# Reshaping a nanobody against a TNase-like protein

A phenylalanine projects from a helix of a TNase-like domain-containing protein from Microbacteriaceae, flanked by aliphatic and acidic side chains. This surface is the target for a nanobody (VHH). All structures and binding outcomes here are computational predictions, not laboratory measurements.

Target sequence, possibly a single domain: MVAVVDGDTIDVATDDGTARVRLIGIDTPEIGRGGEASECYADEARAFLDELLYGQEVELAGDPSQADVDKYGRLLRYVYIDGQSAAELAITAGAGYEYTFDVGYIHRESHQAAERDAIESAVGLWGACG

Starting nanobody: QVQLVESGGGLVQAGDSLRLSCAASGRLFSFYVLGWFRQAPGKERERVASITGLEDITDYADSVKGRFTISRDNAKRTLYLQMNTLKPEDTAVYYCAAGLNGYYTYWGQGTQVTVSS

Backbone model:
């Protein structure tokens, strides 16, 4: 059972309760809070992930090169649905950026390639945001 | 998985109009880049028109610009091609296609459009 928080963060129901997951290797535009406007394509990035994952069963995978939990207490995981990486799909569609925190992660090259293809095609945020 | 089914093809006279439809199934329809392609006998498949996902940015081949209009209805998961002022050189099998970016992954079976002089 998945609930989407924003374009790169989900809540997952587990046997131990709800876990908040930050997707490895993606950054999405920020949703506006407290009267601030959302960044361009932020609502759309959240909608992408929501349409992909809401209510679905997903597989979480860690990355030994990354911390298990970030400083905010979120699990750092890849999220898979039907064998497809949610972060990579989002980047492919222009619903997020490739993101490297500090050191490279296992799927960095595939995320970077997906980002280059999205830019070349001017899809998603690459077409909508100037 | 996305499945695409075209309809609306047929035989018309030069100068006539025709509207093609493409029904889609699957998740994420509103995010797909959608396109219409055509292939005449003995020729390579060519892009006719494309429309991006939520941005609704359209692009047209020079040969159809001003005569053809691509549109999408995300609620009905349907892509359209309005073809006006048809010419015999528009005769072809027309295909709809979809992908998360400009590298179209999913294709329909095609619908024949024949324009007689």

Numbering is sequential along each chain rather than by an antibody scheme. Initially, the binder's CDR1 (R27, L28, F31) lies against the target stretch around F48. In CDR2, L54 meets target E44 and E55 meets G124 and A128, while CDR3 (L100 to Y103) spans target T92, A93, D117, S121 and V123. Every change is made in the binder, starting from the incumbent, the best design so far.

## F31V + Y103H

For F31V + Y103H, the model expects binding to fall sharply. The incumbent rests F31 on target A47 and F48, and Y103 on target D117, but the variant finds no reliable placement. Both side chains shrink, so either could be responsible.

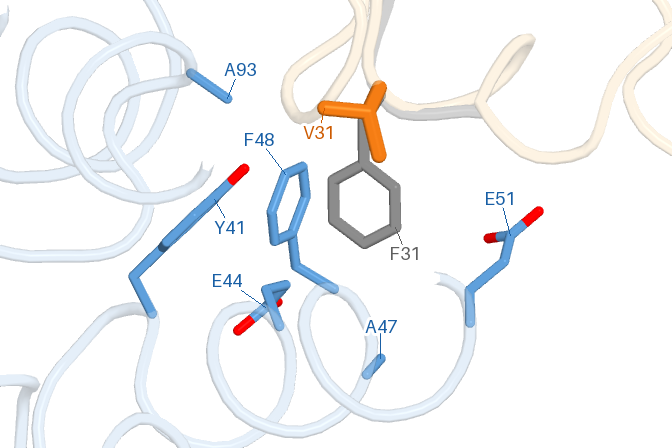
F31V near target A47 and F48, with the old side chain gray, the new one orange and target residues blue. The close-ups each come from a single predicted structure, whose polar contacts are dashed; the text goes by what most predictions agree on, which may be fewer bonds.

## F31L + Y103R

Predicted affinity for F31L + Y103R is compromised. Leucine keeps position 31 hydrophobic and arginine could in principle pair with target D117, yet the complex is too uncertain to show either contact.

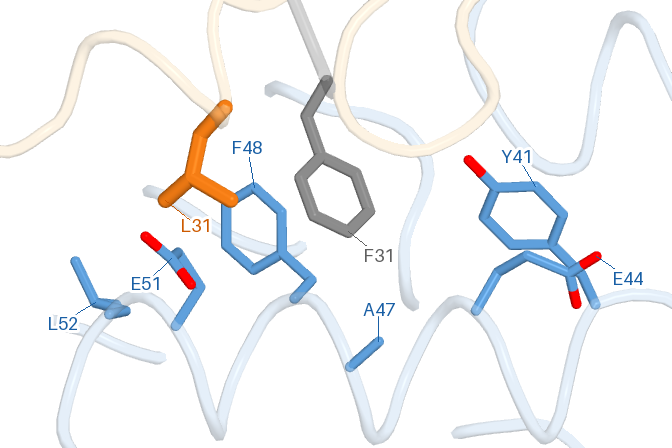
F31L beside target A47, F48 and E51.

## L28Y + N101F

With L28Y + N101F, predicted binding goes down steeply, and no dependable pose emerges. L28 normally nestles among target F48, E51 and L52, while N101 touches target V123. One or both rings may be too bulky.

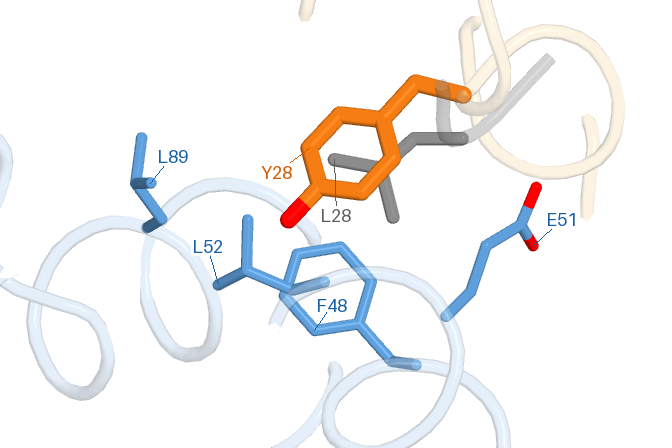
L28Y among target F48, E51 and L52.

## L54Y + L100Q

The L54Y + L100Q variant is modelled as much the weaker binder, with no settled position. It enlarges the residue against target E44 and brings a polar amide to target T92 and A93; the two effects cannot be separated.

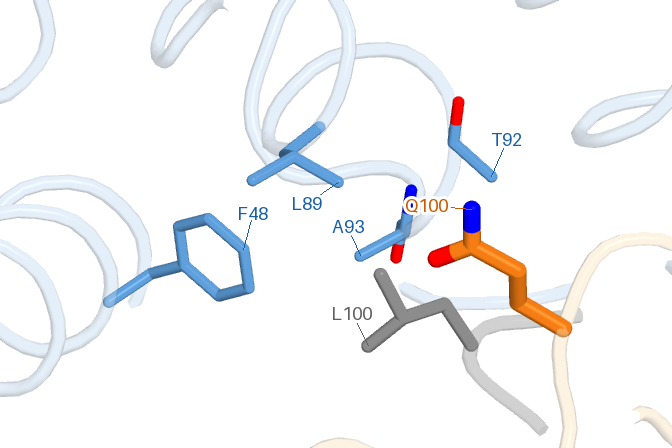
L100Q near target F48, L89, T92 and A93.

## G102R

For G102R, the model expects binding to rise. Glycine offers only a backbone hydrogen bond to target S121. Arginine keeps that bond, lies against S121 and forms a salt bridge with target E120, which plausibly explains the gain. Binder F31 also picks up target E51. This variant becomes the incumbent.

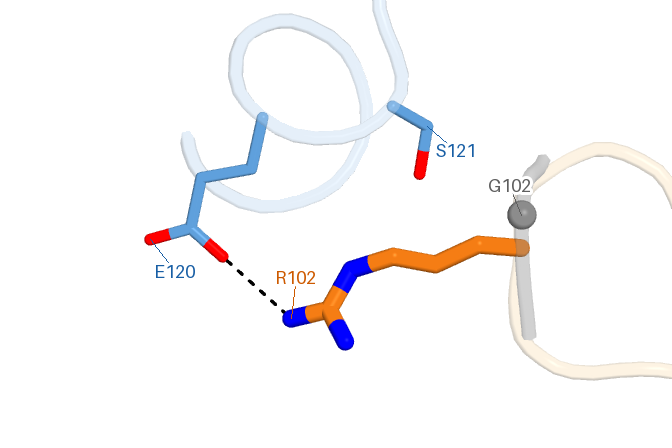
G102R with target E120 and S121.

## Y103F

Predicted affinity for Y103F is essentially unaltered. The ring still leans on target D117, suggesting that the hydroxyl adds little, although binder L54 loses touch with target Y41. The incumbent stays.

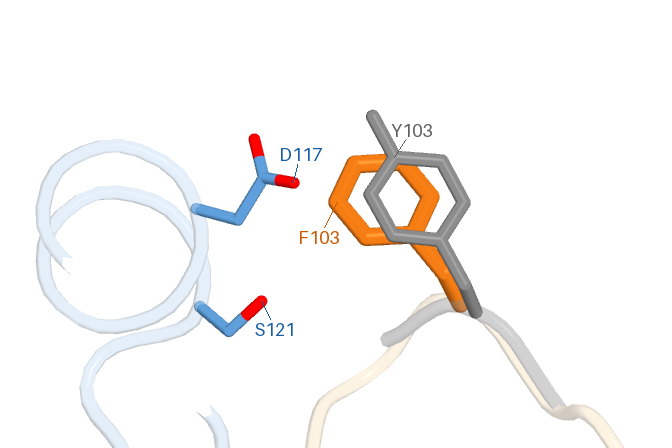
Y103F beside target D117 and S121.

## L100N

With L100N alone, predicted binding drops steeply and the pose becomes unreliable. In the incumbent, L100 covers target F48, L89, T92 and A93. A short polar amide is probably a poor substitute on this largely nonpolar patch.

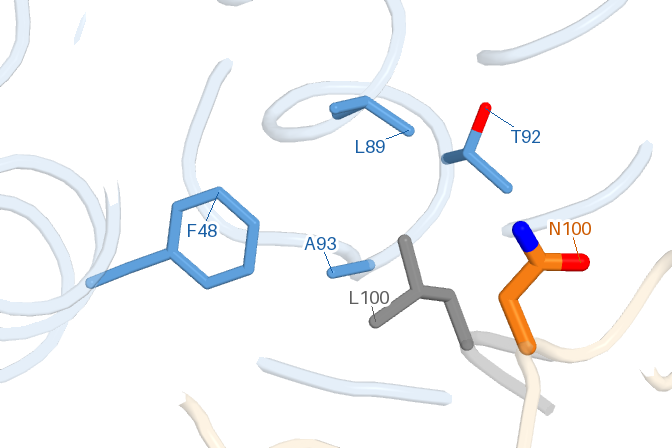
L100N among target F48, L89, T92 and A93.

## L28D + L54I

The L28D + L54I variant is predicted to be far weaker and cannot be placed with confidence. Aspartate brings a negative charge toward target F48, L52 and the acidic E51, a likely penalty. The altered branching against target Y41 and E44 may also contribute.

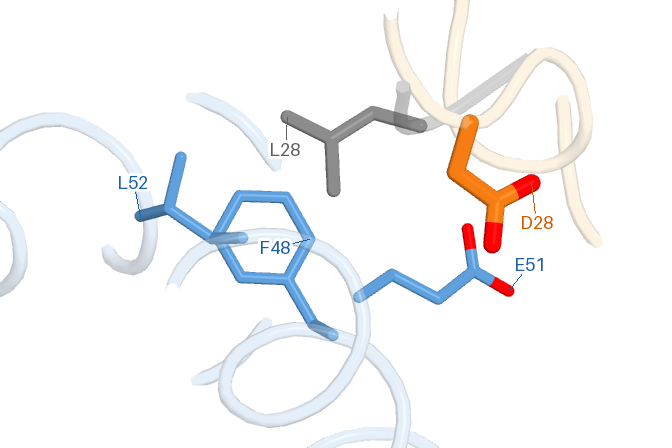
L28D near target F48, E51 and L52.

## F31I + R102K

For F31I + R102K, the model expects binding to hold. I31 retains target F48 and E51 but loses A47. K102 rests on target S121 and V123, without arginine's salt bridge or backbone hydrogen bond. Shifts elsewhere may compensate: binder L54 trades target Y41 for F48, and E55 hydrogen-bonds to Y41, though it leaves A128 and binder L28 leaves F48. Neither change is kept.

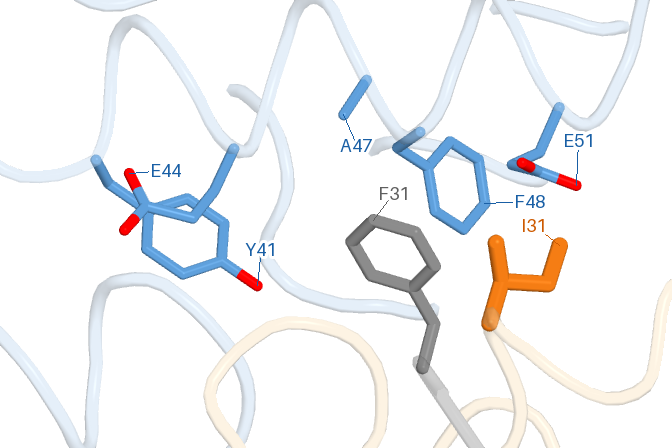
F31I beside target A47, F48 and E51.

## L54W + E55W

Predicted affinity for L54W + E55W is severely compromised, with no credible pose. L54 had lain against target Y41 and E44, and E55 against target G124, G127 and A128. Adjacent tryptophans may simply crowd this close approach.

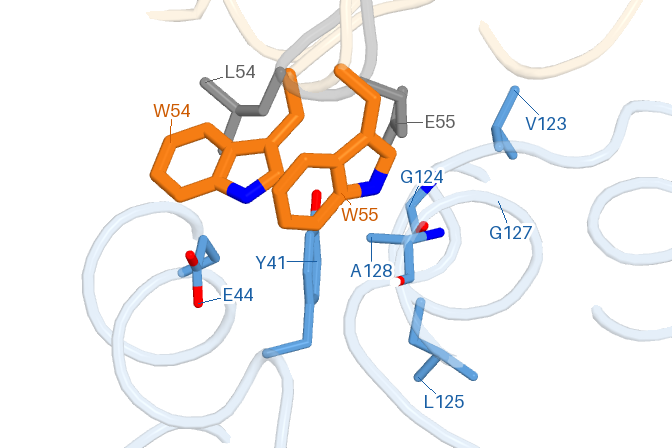
L54W + E55W near target Y41, E44, G124 and A128.

## E55Q + Y103N

With E55Q + Y103N, predicted binding goes up. The contacts do not explain this: Q55 gives up the hydrogen bond to the target G124 backbone and keeps only A128, while N103 merely grazes target D117. Removing a negative charge may help against an acidic target, but neither change is tested alone. Both pass into the new incumbent.

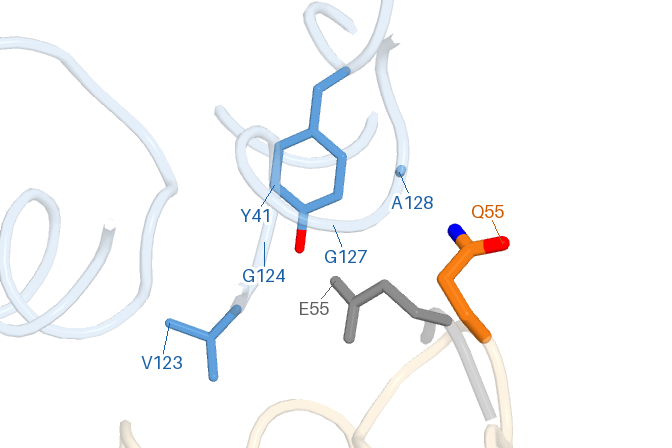
E55Q near target G124, G127 and A128.

## R102G + N103R

The R102G + N103R variant is modelled as the weaker binder. R103 forms a salt bridge with target D117, while G102 keeps only its backbone bond to target S121. The incumbent's R102, though no longer paired with target E120, also lies against S121 and hydrogen-bonds to its backbone. Given the earlier G102R result, losing that side chain probably outweighs the new bridge.

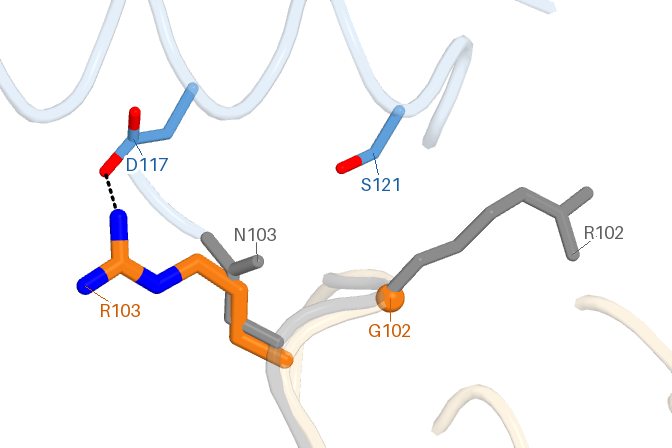
R102G + N103R with target D117 and S121.

## N101S + Y104F

For N101S + Y104F, the model expects binding to rise. S101 exchanges asparagine's contact with target V123 for a hydrogen bond to target D117, and binder N103 now bonds to D117 too. Small neutral donors suit a carboxylate, making this the likelier explanation. Position 104 makes no lasting target contact with either ring, but an indirect effect remains possible. The incumbent takes both changes.

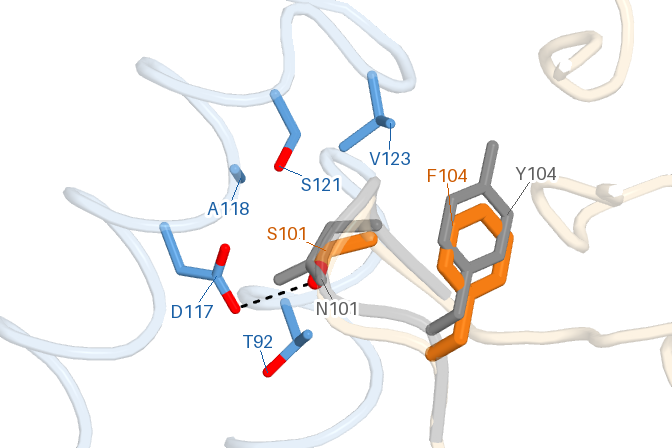
N101S + Y104F near target D117, S121 and V123.

## L100R + R102Y

Predicted affinity for L100R + R102Y is greatly compromised, and the placement is uncertain. A charge replaces the leucine on target F48, L89 and A93, echoing L100N, but the loss of arginine at target S121 may share the blame.

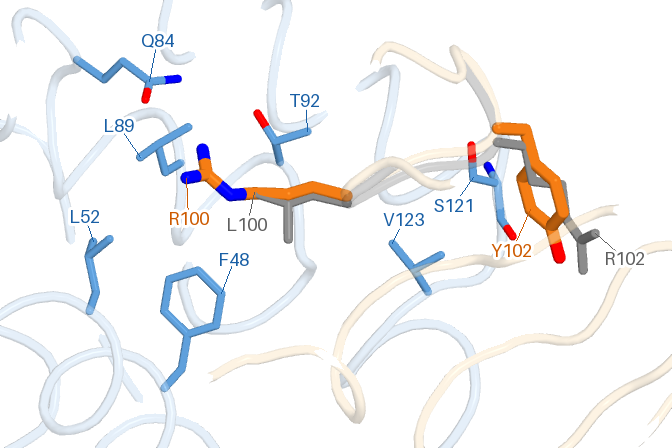
L100R + R102Y near target F48, L89 and S121.

## F31Y

With F31Y, predicted binding stays about level. Tyrosine remains on target F48 and hydrogen-bonds to the backbone at E44 and F48, but loses phenylalanine's contacts with A47 and E51. The exchange appears even, and F31 stays.

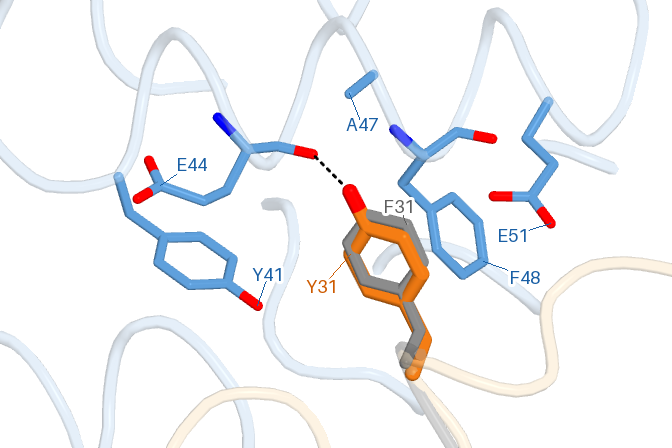
F31Y with target E44, A47, F48 and E51.

## L28R

The L28R variant is predicted to be much weaker, with no trustworthy pose. Although target E51 offers an opposite charge, a long polar side chain probably cannot reproduce leucine's fit against target F48 and L52.

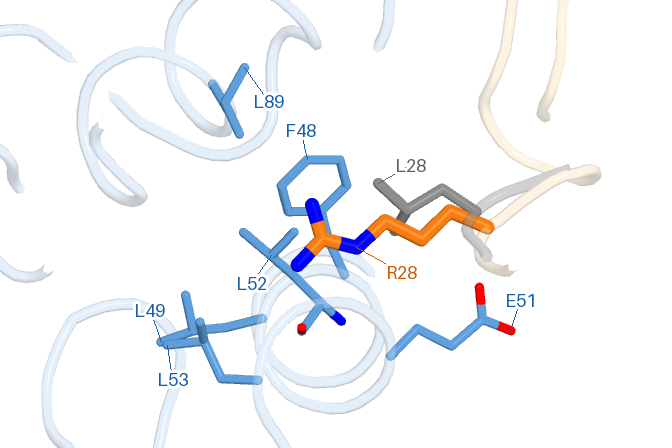
L28R among target F48, E51 and L52.

## L28N + R102Y

For L28N + R102Y, the model expects binding to fall sharply. N28 keeps leucine's contacts and adds a hydrogen bond to the target F48 backbone, and binder R27 gains target L52. Y102 stays on target S121 but loses arginine's side-chain hydrogen bond. These modest differences hardly explain the drop; burying a polar amide may be costly, but neither change is isolated.

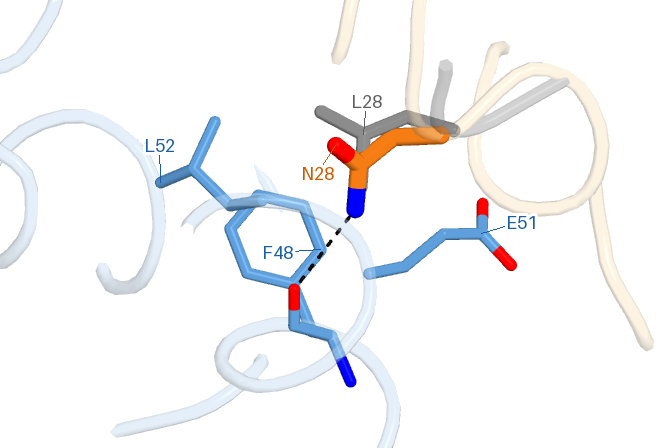
L28N beside target F48, E51 and L52.

## L28Y

Predicted affinity for L28Y alone is heavily compromised. Tyrosine touches only target L52, surrendering F48, E51 and the backbone hydrogen bond to E51. The ring appears too large for the space that leucine fills.

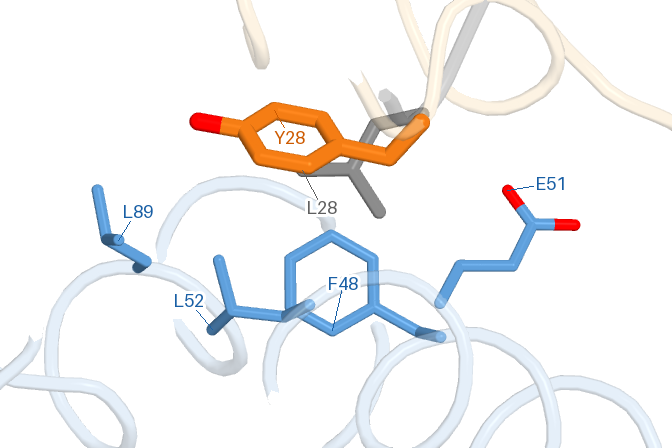
L28Y near target F48, E51, L52 and L89.

## The resulting design

The best design carries E55Q + N101S + G102R + Y103N + Y104F. It is predicted to bind far better than the starting nanobody, with moderate confidence in the modelled interface.

Final sequence: QVQLVESGGGLVQAGDSLRLSCAASGRLFSFYVLGWFRQAPGKERERVASITGLQDITDYADSVKGRFTISRDNAKRTLYLQMNTLKPEDTAVYYCAAGLSRNFTYWGQGTQVTVSS

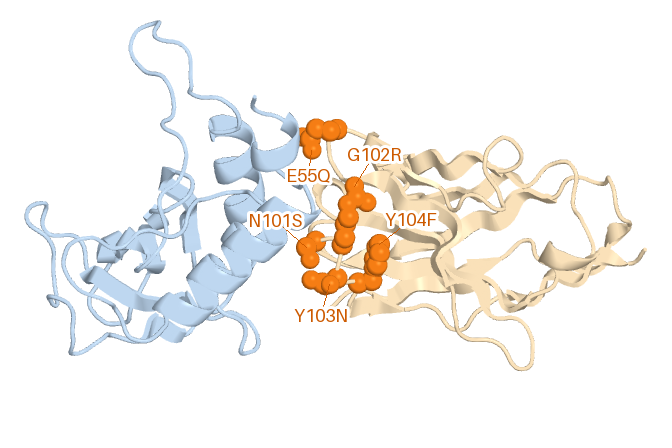
The final complex, with the target pale blue, the binder pale orange and the side chains that differ from the start as orange spheres.

## What the target asks of a binder

The predictions favor a hydrophobic core around target F48, built from binder L28, F31 and L100. Leucine is preferred at 28 and 100, where every replacement tried accompanies a large predicted loss. Position 31 is more forgiving, accepting tyrosine and, alongside R102K, isoleucine. L54 is best left against target Y41 and E44, though its replacements appear only in pairs.

The predicted gains lie at the polar rim: arginine at binder position 102 against target S121, small hydrogen-bond donors at 101 and 103 facing target D117, and neutral glutamine at 55. Of these, only the arginine is established by a single change.

The predictions argue against polar, charged or oversized side chains at 28, polar or charged ones at 100, and paired bulky rings at 54 and 55. An added hydrogen bond or salt bridge does not by itself raise predicted affinity when other interactions are given up for it.